# Editing a nanobody against ribonuclease P protein

The target is the ribonuclease P protein component from the Bacteroidota/Chlorobiota group.

Target sequence: MAALQEQALSGGGPRGTNRLPRAFRLRRQRLIRPLFDRSRTDVGTIAKGCVRLLYRIVPRCEVGVNVPVQVGFSAGRQARRAVVRNRIRRLLRETYRLHQHPLVALFRNRSDTLTLMILYRADPAAARECIRRDLPRALQRLTEQLKNTLLEG

Starting nanobody, numbered sequentially along its chain: QVQLQESGGGLVQAGGSLRLSCTASGRTDDIDTMGWFRQAPGKEREFVATVELKGGKTDYADSVKGRFTISRDNAKNTVYLQMNSLKPEDTAVYYCAASEFDIRDIEELYEYWGQGTQVTVSS

The two are predicted to dock like this:
């Protein structure tokens, strides 16, 4: 199941889907609110330029679905107009989808899920260039940090 | 895309009531939560109330509990804010907001916002 779901998430060819299936979207308050609680020690943060990643590893039984990663996207607080916010979220989602595979592979055969929130934290005018530059680098750094942690543990 | 349209704002005397409406249009399938925020002149935007569209669970800022009631009509893709016992400090622009997340007061996670409707409460 997890391997088939991972393949479905990766899409096929140059025209893979731009939407994530609902099982892979981080949406529940019980999973999201801990990511924003600065007093917790089980939440990791990576900041790279215009993006910030908040993440926590959660047993799959507590997530309620059998998936390697649940991800959410936020345009941040600076953009106020709907069209701008939608464009930022789409840029985040598109870029994540194209660069997710090494990260998702780390959790494919585990009993836990990576819960991940991807936040844009910069001037909305810069979003296109900034997200395409910074998010892949943030995901790479997250993947390397988790790879080292999971292999040692 | 999701578009939100507020209505129902206006001028009212202290102690009075107003009912705000917000209708969502577009790709509304994935919206889990709708709610209201407000911004008074010179102040930061603040949370007022939310409702979860599927389960109906509500939450309110402490400053409006007991006076304001949020409700939904899923058939019309509309939420309402019934504001009773209005006070001058309730004067603000009220914004409708919607989220694909099952959240309450985390403003950063509301993806969709209306243009706002003015509520003015005179003494």
């Amino acid at each position: 199941m997890a391997a088939l779901q991972e393949q479905a998430l990766s899409g096929g060819g140059p025209r893979g889907t731009n939407r994530l299936p609902r099982a892979f979207r981080l949406r529940r308050q019980r999973l999201i609110r801990p990511l924003f609680d600065r007093s917790r020690t089980d939440v990791g943060t990576i900041a790279k330029g215009c993006v910030r990643l908040l993440y926590r590893i959660v047993p799959r039984c507590e997530v309620g679905v059998n998936v390697p990663v649940q991800v959410g996207f936020s345009a941040g607080r600076q953009a106020r107009r709907a069209v701008v916010r939608n464009r930022i979220r789409r840029l985040l989602r598109e870029t994540y989808r194209l660069h997710q595979h090494p990260l998702v592979a780390l959790f494919r055969n585990r009993s836990d899920t990576l819960t991940l929130m991807i936040l844009y934290r910069a001037d909305p005018a810069a979003a296109r260039e900034c997200i395409r530059r910074d998010l892949p680098r943030a995901l790479q750094r997250l993947t390397e940090q988790l790879k080292n942690t999971l292999l040692e543990g | 895309q999701v578009q939100l349209q507020e209505s129902g704002g206006g001028l009212v005397q202290a102690g009075g009531s107003l009912r705000l409406s917000c209708t969502a249009s577009g790709r509304t399938d994935d919206i889990d939560t709708m709610g209201w925020f407000r911004q008074a002149p010179g102040k930061e935007r603040e949370f007022v109330a939310t409702v979860e569209l599927k389960g109906g669970k509500t939450d309110y800022a402490d400053s409006v509990k007991g006076r304001f009631t949020i409700s939904r009509d899923n058939a019309k893709n509309t939420v309402y804010l019934q504001m009773n016992s209005l006070k001058p400090e309730d004067t603000a622009v009220y914004y409708c907001a919607a989220s694909e997340f099952d959240i309450r007061d985390i403003e950063e996670l509301y993806e969709y916002w209306g243009q706002g409707t003015q509520v003015t409460v005179s003494s």

All structures and binding outcomes here are computed predictions, not measurements.

## Round 1: D32E+F101I

The predicted effect of D32E+F101I is strongly unfavorable for binding. In the starting binder, Asp32 of CDR1 forms a salt bridge with target Arg27, while Phe101 of CDR3 rests against target Leu26, Ile32, Gly72 and Met117. The variant cannot be placed reliably on the target. Isoleucine may fill this nonpolar patch less well than a ring, but either edit could be responsible.

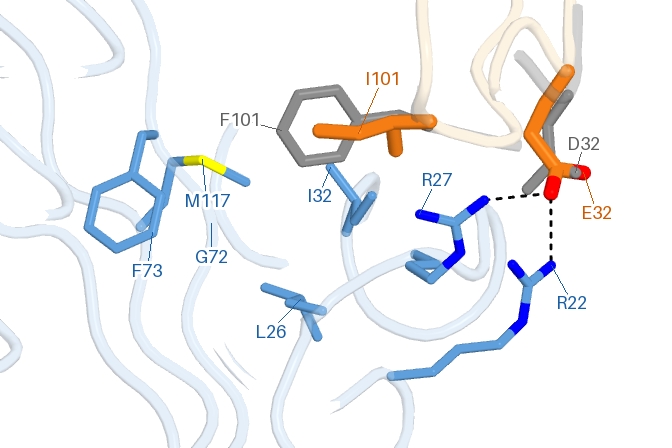
D32E+F101I near target Leu26, Arg27, Ile32 and Met117, with old side chains gray, new ones orange and target residues blue. Here and below, any dashes link polar atoms that lie close in one sampled model; a bond that most other predictions lack is treated as absent in the text.

## Round 2: F101I+D102P

F101I+D102P is predicted to be severely destabilizing for binding. The backbone of binder Asp102 originally hydrogen-bonds to the backbones of target Arg27 and Gln29. Proline lacks an amide hydrogen and could disrupt this pairing, although the variant's pose is uncertain and Phe101 is lost too.

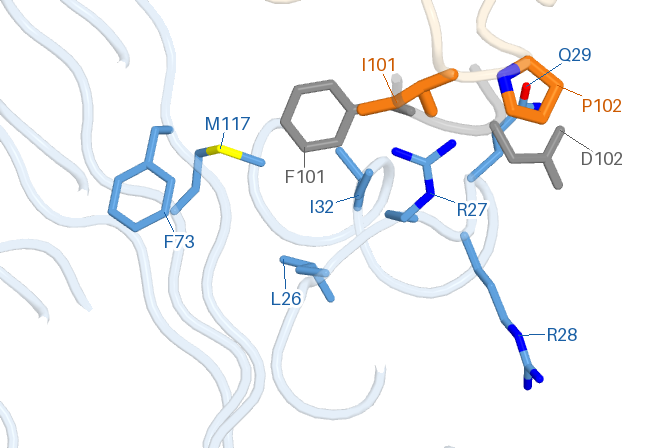
F101I+D102P beside target Arg27, Arg28, Gln29 and Ile32.

## Round 3: I31T+E52R

The I31T+E52R variant is expected to bind much more strongly and becomes the best design so far. Binder position 31 has no lasting target contact before or after. In CDR2, Arg52 hydrogen-bonds to target Gln29, whereas Glu52 had no steady partner. Binder Glu100 gains a salt bridge to target Arg19, and binder Asp105 loses one to target Arg33. Arginine's reach may help, but neither edit is tested alone.

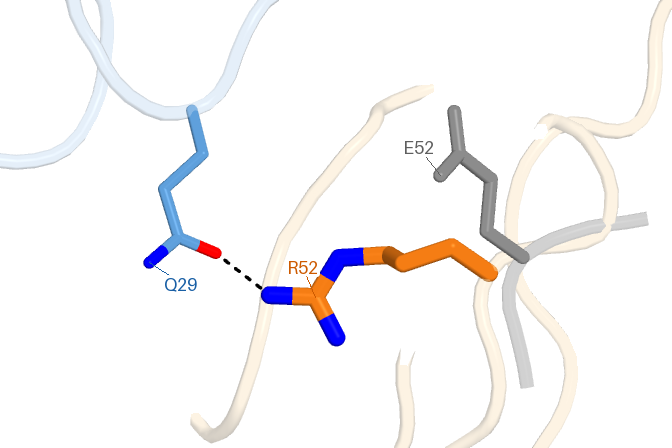
E52R beside target Gln29.

## Round 4: Y110D+E111W

Applied to the best design so far, Y110D+E111W heavily disfavors predicted binding. Binder Tyr110 and Glu111 both hydrogen-bond through their backbones to target Arg85, and Glu111 also lies against target Arg89. No dependable pose emerges for the variant. Moving the acid and adding a bulky indole may distort this end of CDR3.

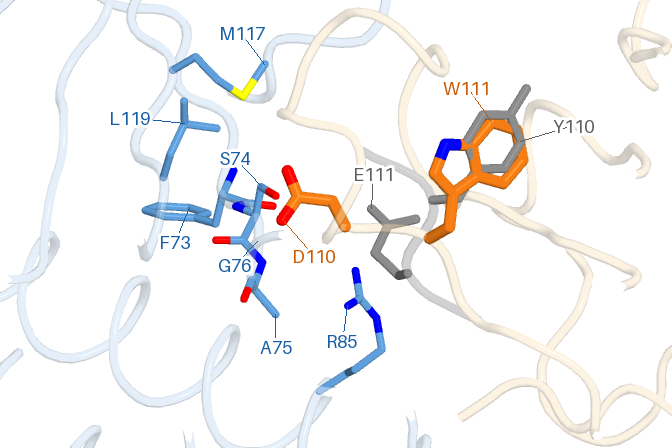
Y110D+E111W laid onto the earlier design's pose, near target Phe73, Ser74 and Arg85.

## Round 5: E111D

E111D has a favorable predicted effect on binding and is carried forward. Where binder Glu111 offered target Arg85 a backbone hydrogen bond, Asp111 forms salt bridges with both Arg85 and Arg89. The charge is unchanged, so the shorter side chain probably positions it better. Among other shifts, binder Asp105 regains target Arg33, while binder Arg52 loses its hydrogen bond to target Gln29.

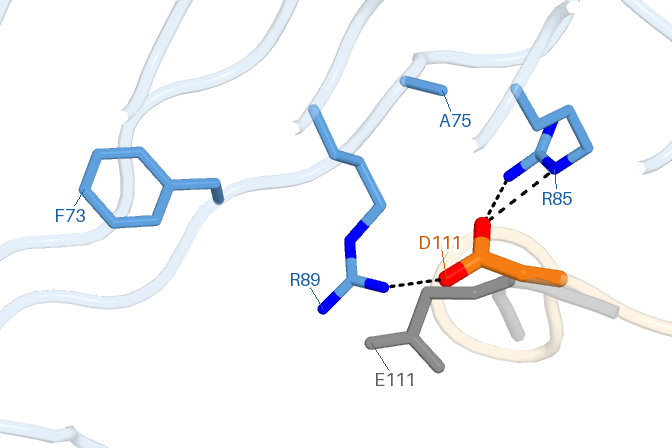
E111D beside target Arg85 and Arg89.

## Round 6: R52E+F101K

The computed verdict on R52E+F101K is that it greatly destabilizes binding. Binder position 52 gives up only a glancing contact with target Gln29. Binder Lys101 lies against target Arg27, Ile32 and Met117 and hydrogen-bonds to the backbone of target Phe73, but loses the ring's contacts with Leu26 and Gly72. A charge in this nonpolar patch is probably costly, though reversing E52R may also matter.

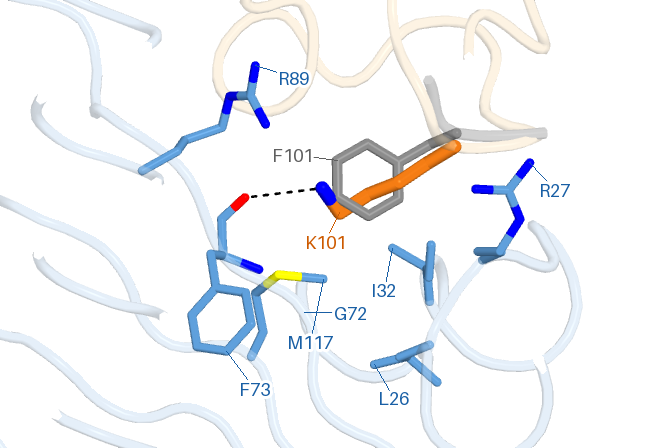
F101K among target Leu26, Arg27, Ile32, Phe73 and Met117.

## Round 7: D111G

The D111G variant is predicted to bind far less strongly. The salt bridges from binder Asp111 to target Arg85 and Arg89 disappear, and glycine only grazes target Ala79, Arg80 and Arg85. This single edit suggests that the carboxylate matters, although glycine may also loosen the loop.

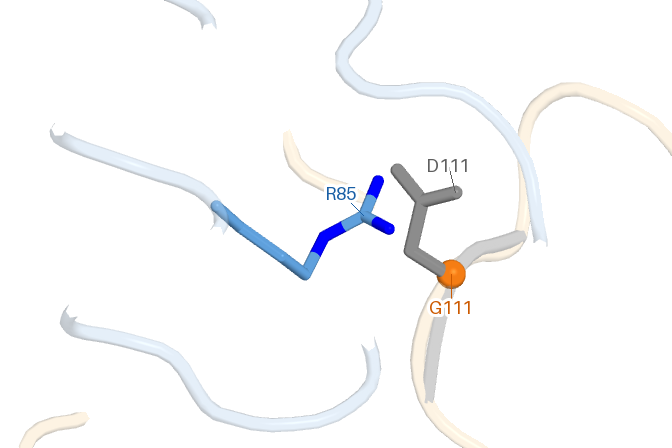
D111G near target Arg85, with the old binder laid onto the new pose.

## Round 8: R27L+D102E

Applied to the best design so far, R27L+D102E favors predicted binding, and both edits are kept. Binder Arg27 sat near the like charge of target Arg19, whereas Leu27 makes no persistent contact. Binder Glu102 preserves the backbone pairing with target Arg27 and Gln29 and adds packing against target Arg27 and Arg28. Binder Asp30 also gains a salt bridge to target Arg22. Reduced repulsion, better packing or both could explain the gain.

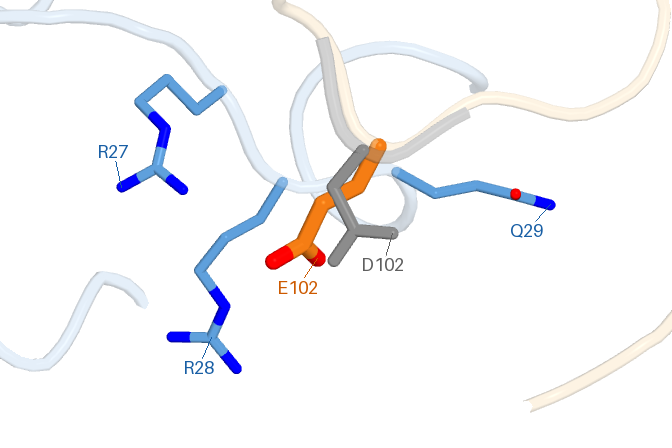
D102E beside target Arg27, Arg28 and Gln29.

## Round 9: E108R+L109G

The modeled effect of E108R+L109G is highly unfavorable for binding. Binder Glu108 forms salt bridges with target Arg77 and Arg121, while binder Leu109 nestles against target Phe36, Ser74 and Met117. The variant finds no convincing placement. Charge reversal probably brings repulsion and glycine removes a nonpolar side chain, but their costs cannot be separated.

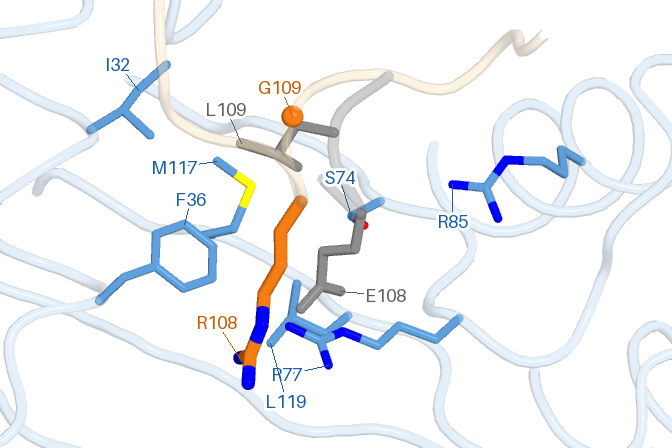
E108R+L109G near target Phe36, Ser74, Arg77 and Met117.

## Round 10: D30W

D30W is predicted to be roughly neutral for binding and is not kept. Binder Asp30 forms salt bridges with target Arg19, Arg22 and Arg25, and tryptophan lies against the same residues. Aromatic rings associate well with arginine, so packing may compensate for the lost charge pairs.

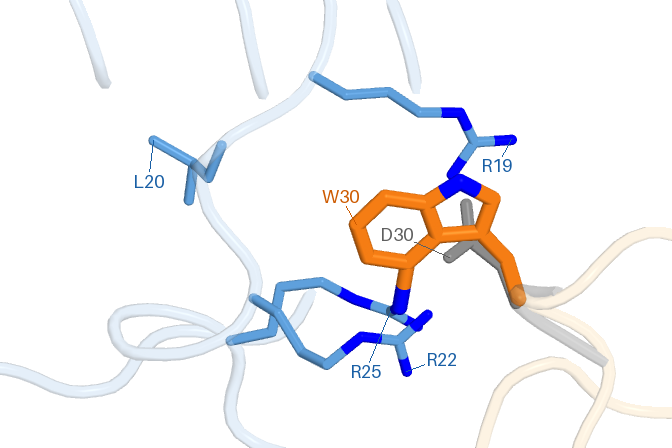
D30W among target Arg19, Arg22 and Arg25.

## Round 11: D32S

The D32S variant is expected to bind about as strongly, so binder Asp32 stays. Its salt bridge to target Arg27 becomes a hydrogen bond from serine, suggesting that a neutral polar group is enough here.

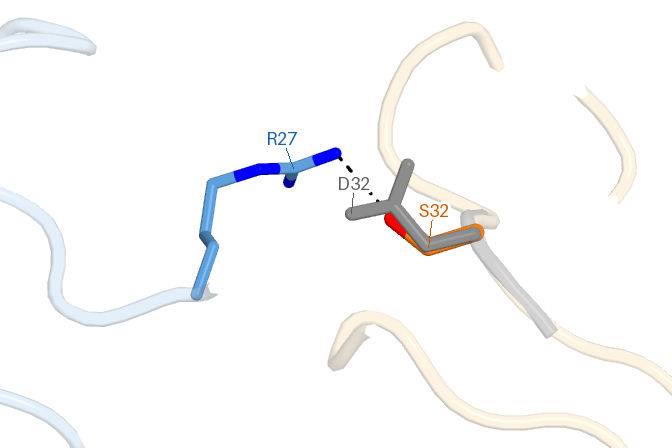
D32S beside target Arg27.

## Round 12: R104Y+Y110E

In the best design so far, R104Y+Y110E sharply disfavors computed binding. Binder Arg104 only brushes target Gln29, and binder Tyr110 now makes equally slight contact with target Arg85, yet the variant has no trustworthy pose. These contacts do not explain the loss.

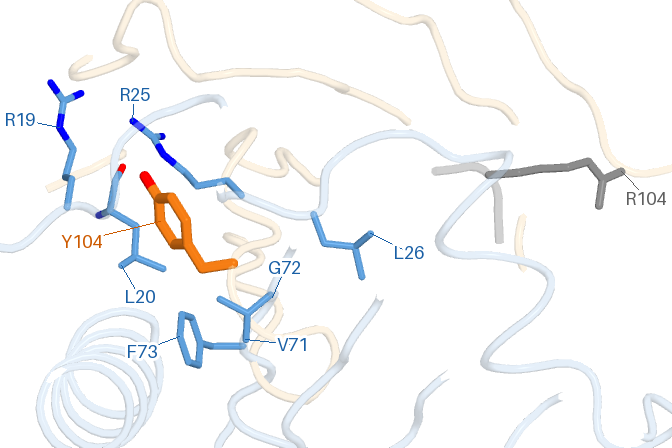
R104Y with target Arg19, Arg25, Leu26 and Phe73, the variant laid onto the earlier design's pose.

## Round 13: F101H+L109F

F101H+L109F has a very unfavorable predicted effect on binding. Binder Phe101 and Leu109 cover adjoining nonpolar surfaces that share target Met117, and the variant's position is unresolved. Histidine may be too polar for the first site, or phenylalanine too bulky for the second.

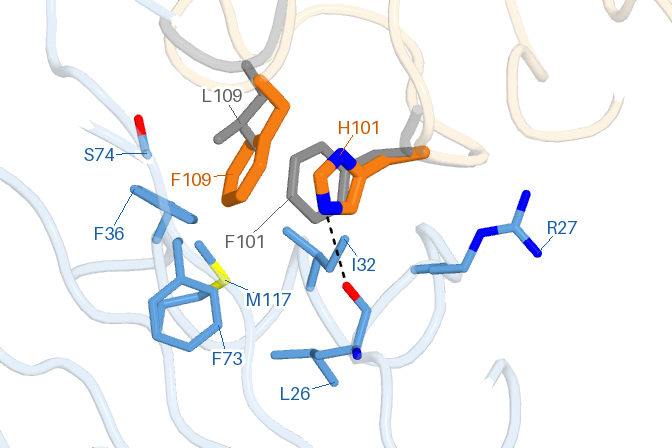
F101H+L109F near target Leu26, Ile32, Phe36 and Met117.

## Round 14: L109K

The modeled verdict on L109K is a large destabilization of binding. Binder Leu109 contacts target Phe36, Ser74 and Met117, and with lysine there no reliable complex emerges. The loss traces to this position alone, probably because a mostly nonpolar surface cannot compensate a charged amine for shedding water.

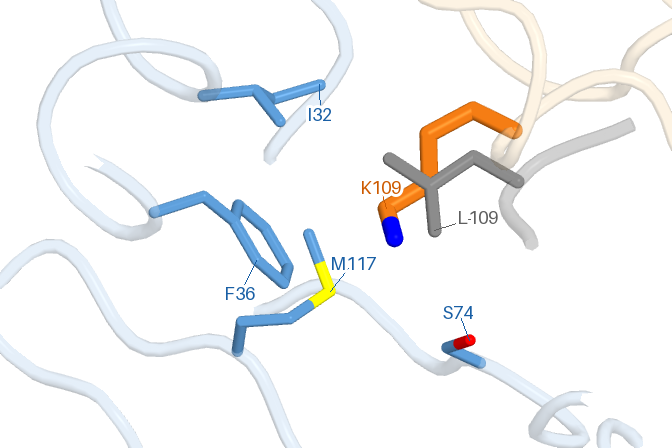
L109K beside target Ile32, Phe36, Ser74 and Met117.

## Round 15: F101D

The F101D variant is predicted to bind much less strongly. Binder Asp101 gains a salt bridge with target Arg27 but abandons the ring's contacts with target Leu26, Ile32, Gly72 and Met117. Even on this arginine-rich target, a new charge pair appears to be a poor exchange for that packing.

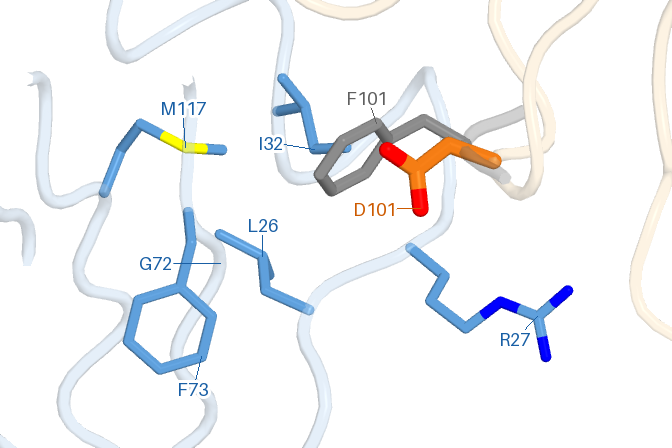
F101D among target Leu26, Arg27, Ile32 and Met117.

## Round 16: R52P+L109V

Applied to the best design so far, R52P+L109V strongly disfavors predicted binding. Binder Arg52, again hydrogen-bonded to target Gln29 in that design, gives way to a proline with no stable contact. Binder Val109 retains target Met117 but no longer reaches Phe36 or Ser74. Valine may be too short, though proline could contribute too.

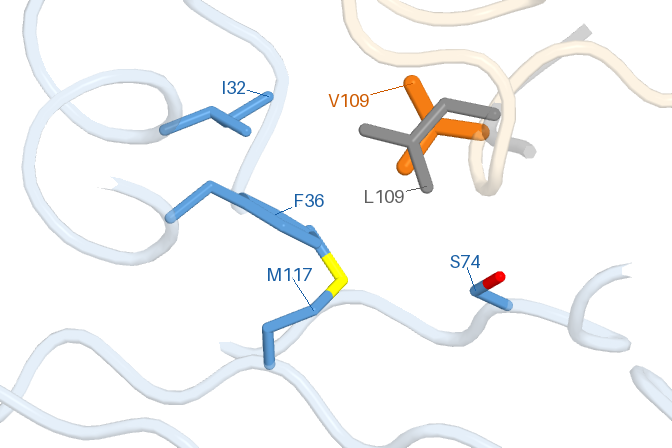
L109V near target Phe36, Ser74 and Met117.

## Round 17: D29E+I103E

The predicted effect of D29E+I103E is unfavorable for binding. Binder position 29 only skims the target with either acid. Binder Ile103 rests on target Ile32, which Glu103 scarcely reaches, and binder Leu109 loses contact with target Ser74 and Met117. Weakened nonpolar packing is a plausible cause, but the edits are not separated.

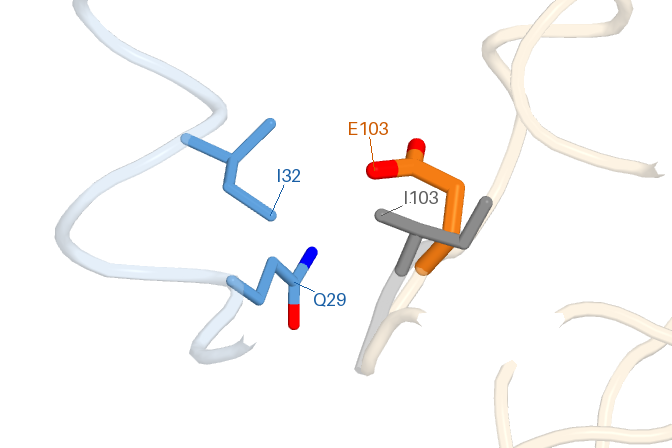
I103E beside target Gln29 and Ile32.

## The resulting design

The best design overall comes from round 8. It carries R27L+I31T+E52R+D102E+E111D, has a confidently modeled interface and is predicted to bind far better than the starting nanobody.

Final sequence: QVQLQESGGGLVQAGGSLRLSCTASGLTDDTDTMGWFRQAPGKEREFVATVRLKGGKTDYADSVKGRFTISRDNAKNTVYLQMNSLKPEDTAVYYCAASEFEIRDIEELYDYWGQGTQVTVSS

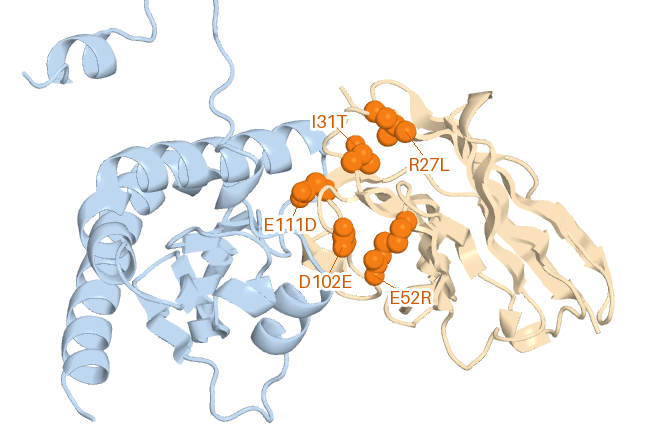
The whole final complex, with the target pale blue, the binder pale orange and side chains that differ from the start as orange spheres.

## What this target wants from a binder

The predictions favor a CDR3 with a nonpolar center flanked by acids. Binder Phe101 and Leu109, supported by Ile103 and Ile106, cover target Leu26, Ile32, Phe36 and Met117. Every variant replacing Phe101 or Leu109 fares far worse, although only charged replacements are tested alone.

Around that center, binder Asp111 pairs with target Arg85 and Arg89 and is preferred to glutamate or glycine. Binder Glu108 pairs with target Arg77 and Arg121, and the backbone at binder position 102 bonds to target Arg27 and Gln29. The binder combinations Thr31 with Arg52 and Leu27 with Glu102 are favored as pairs. CDR1 is more forgiving, accepting tryptophan at 30 or serine at 32.

The predictions argue against charges at binder positions 101 and 109 and glycine at 111. Less directly, paired edits caution against proline at 102, an acid at 103 or 110, and a positive charge at 108.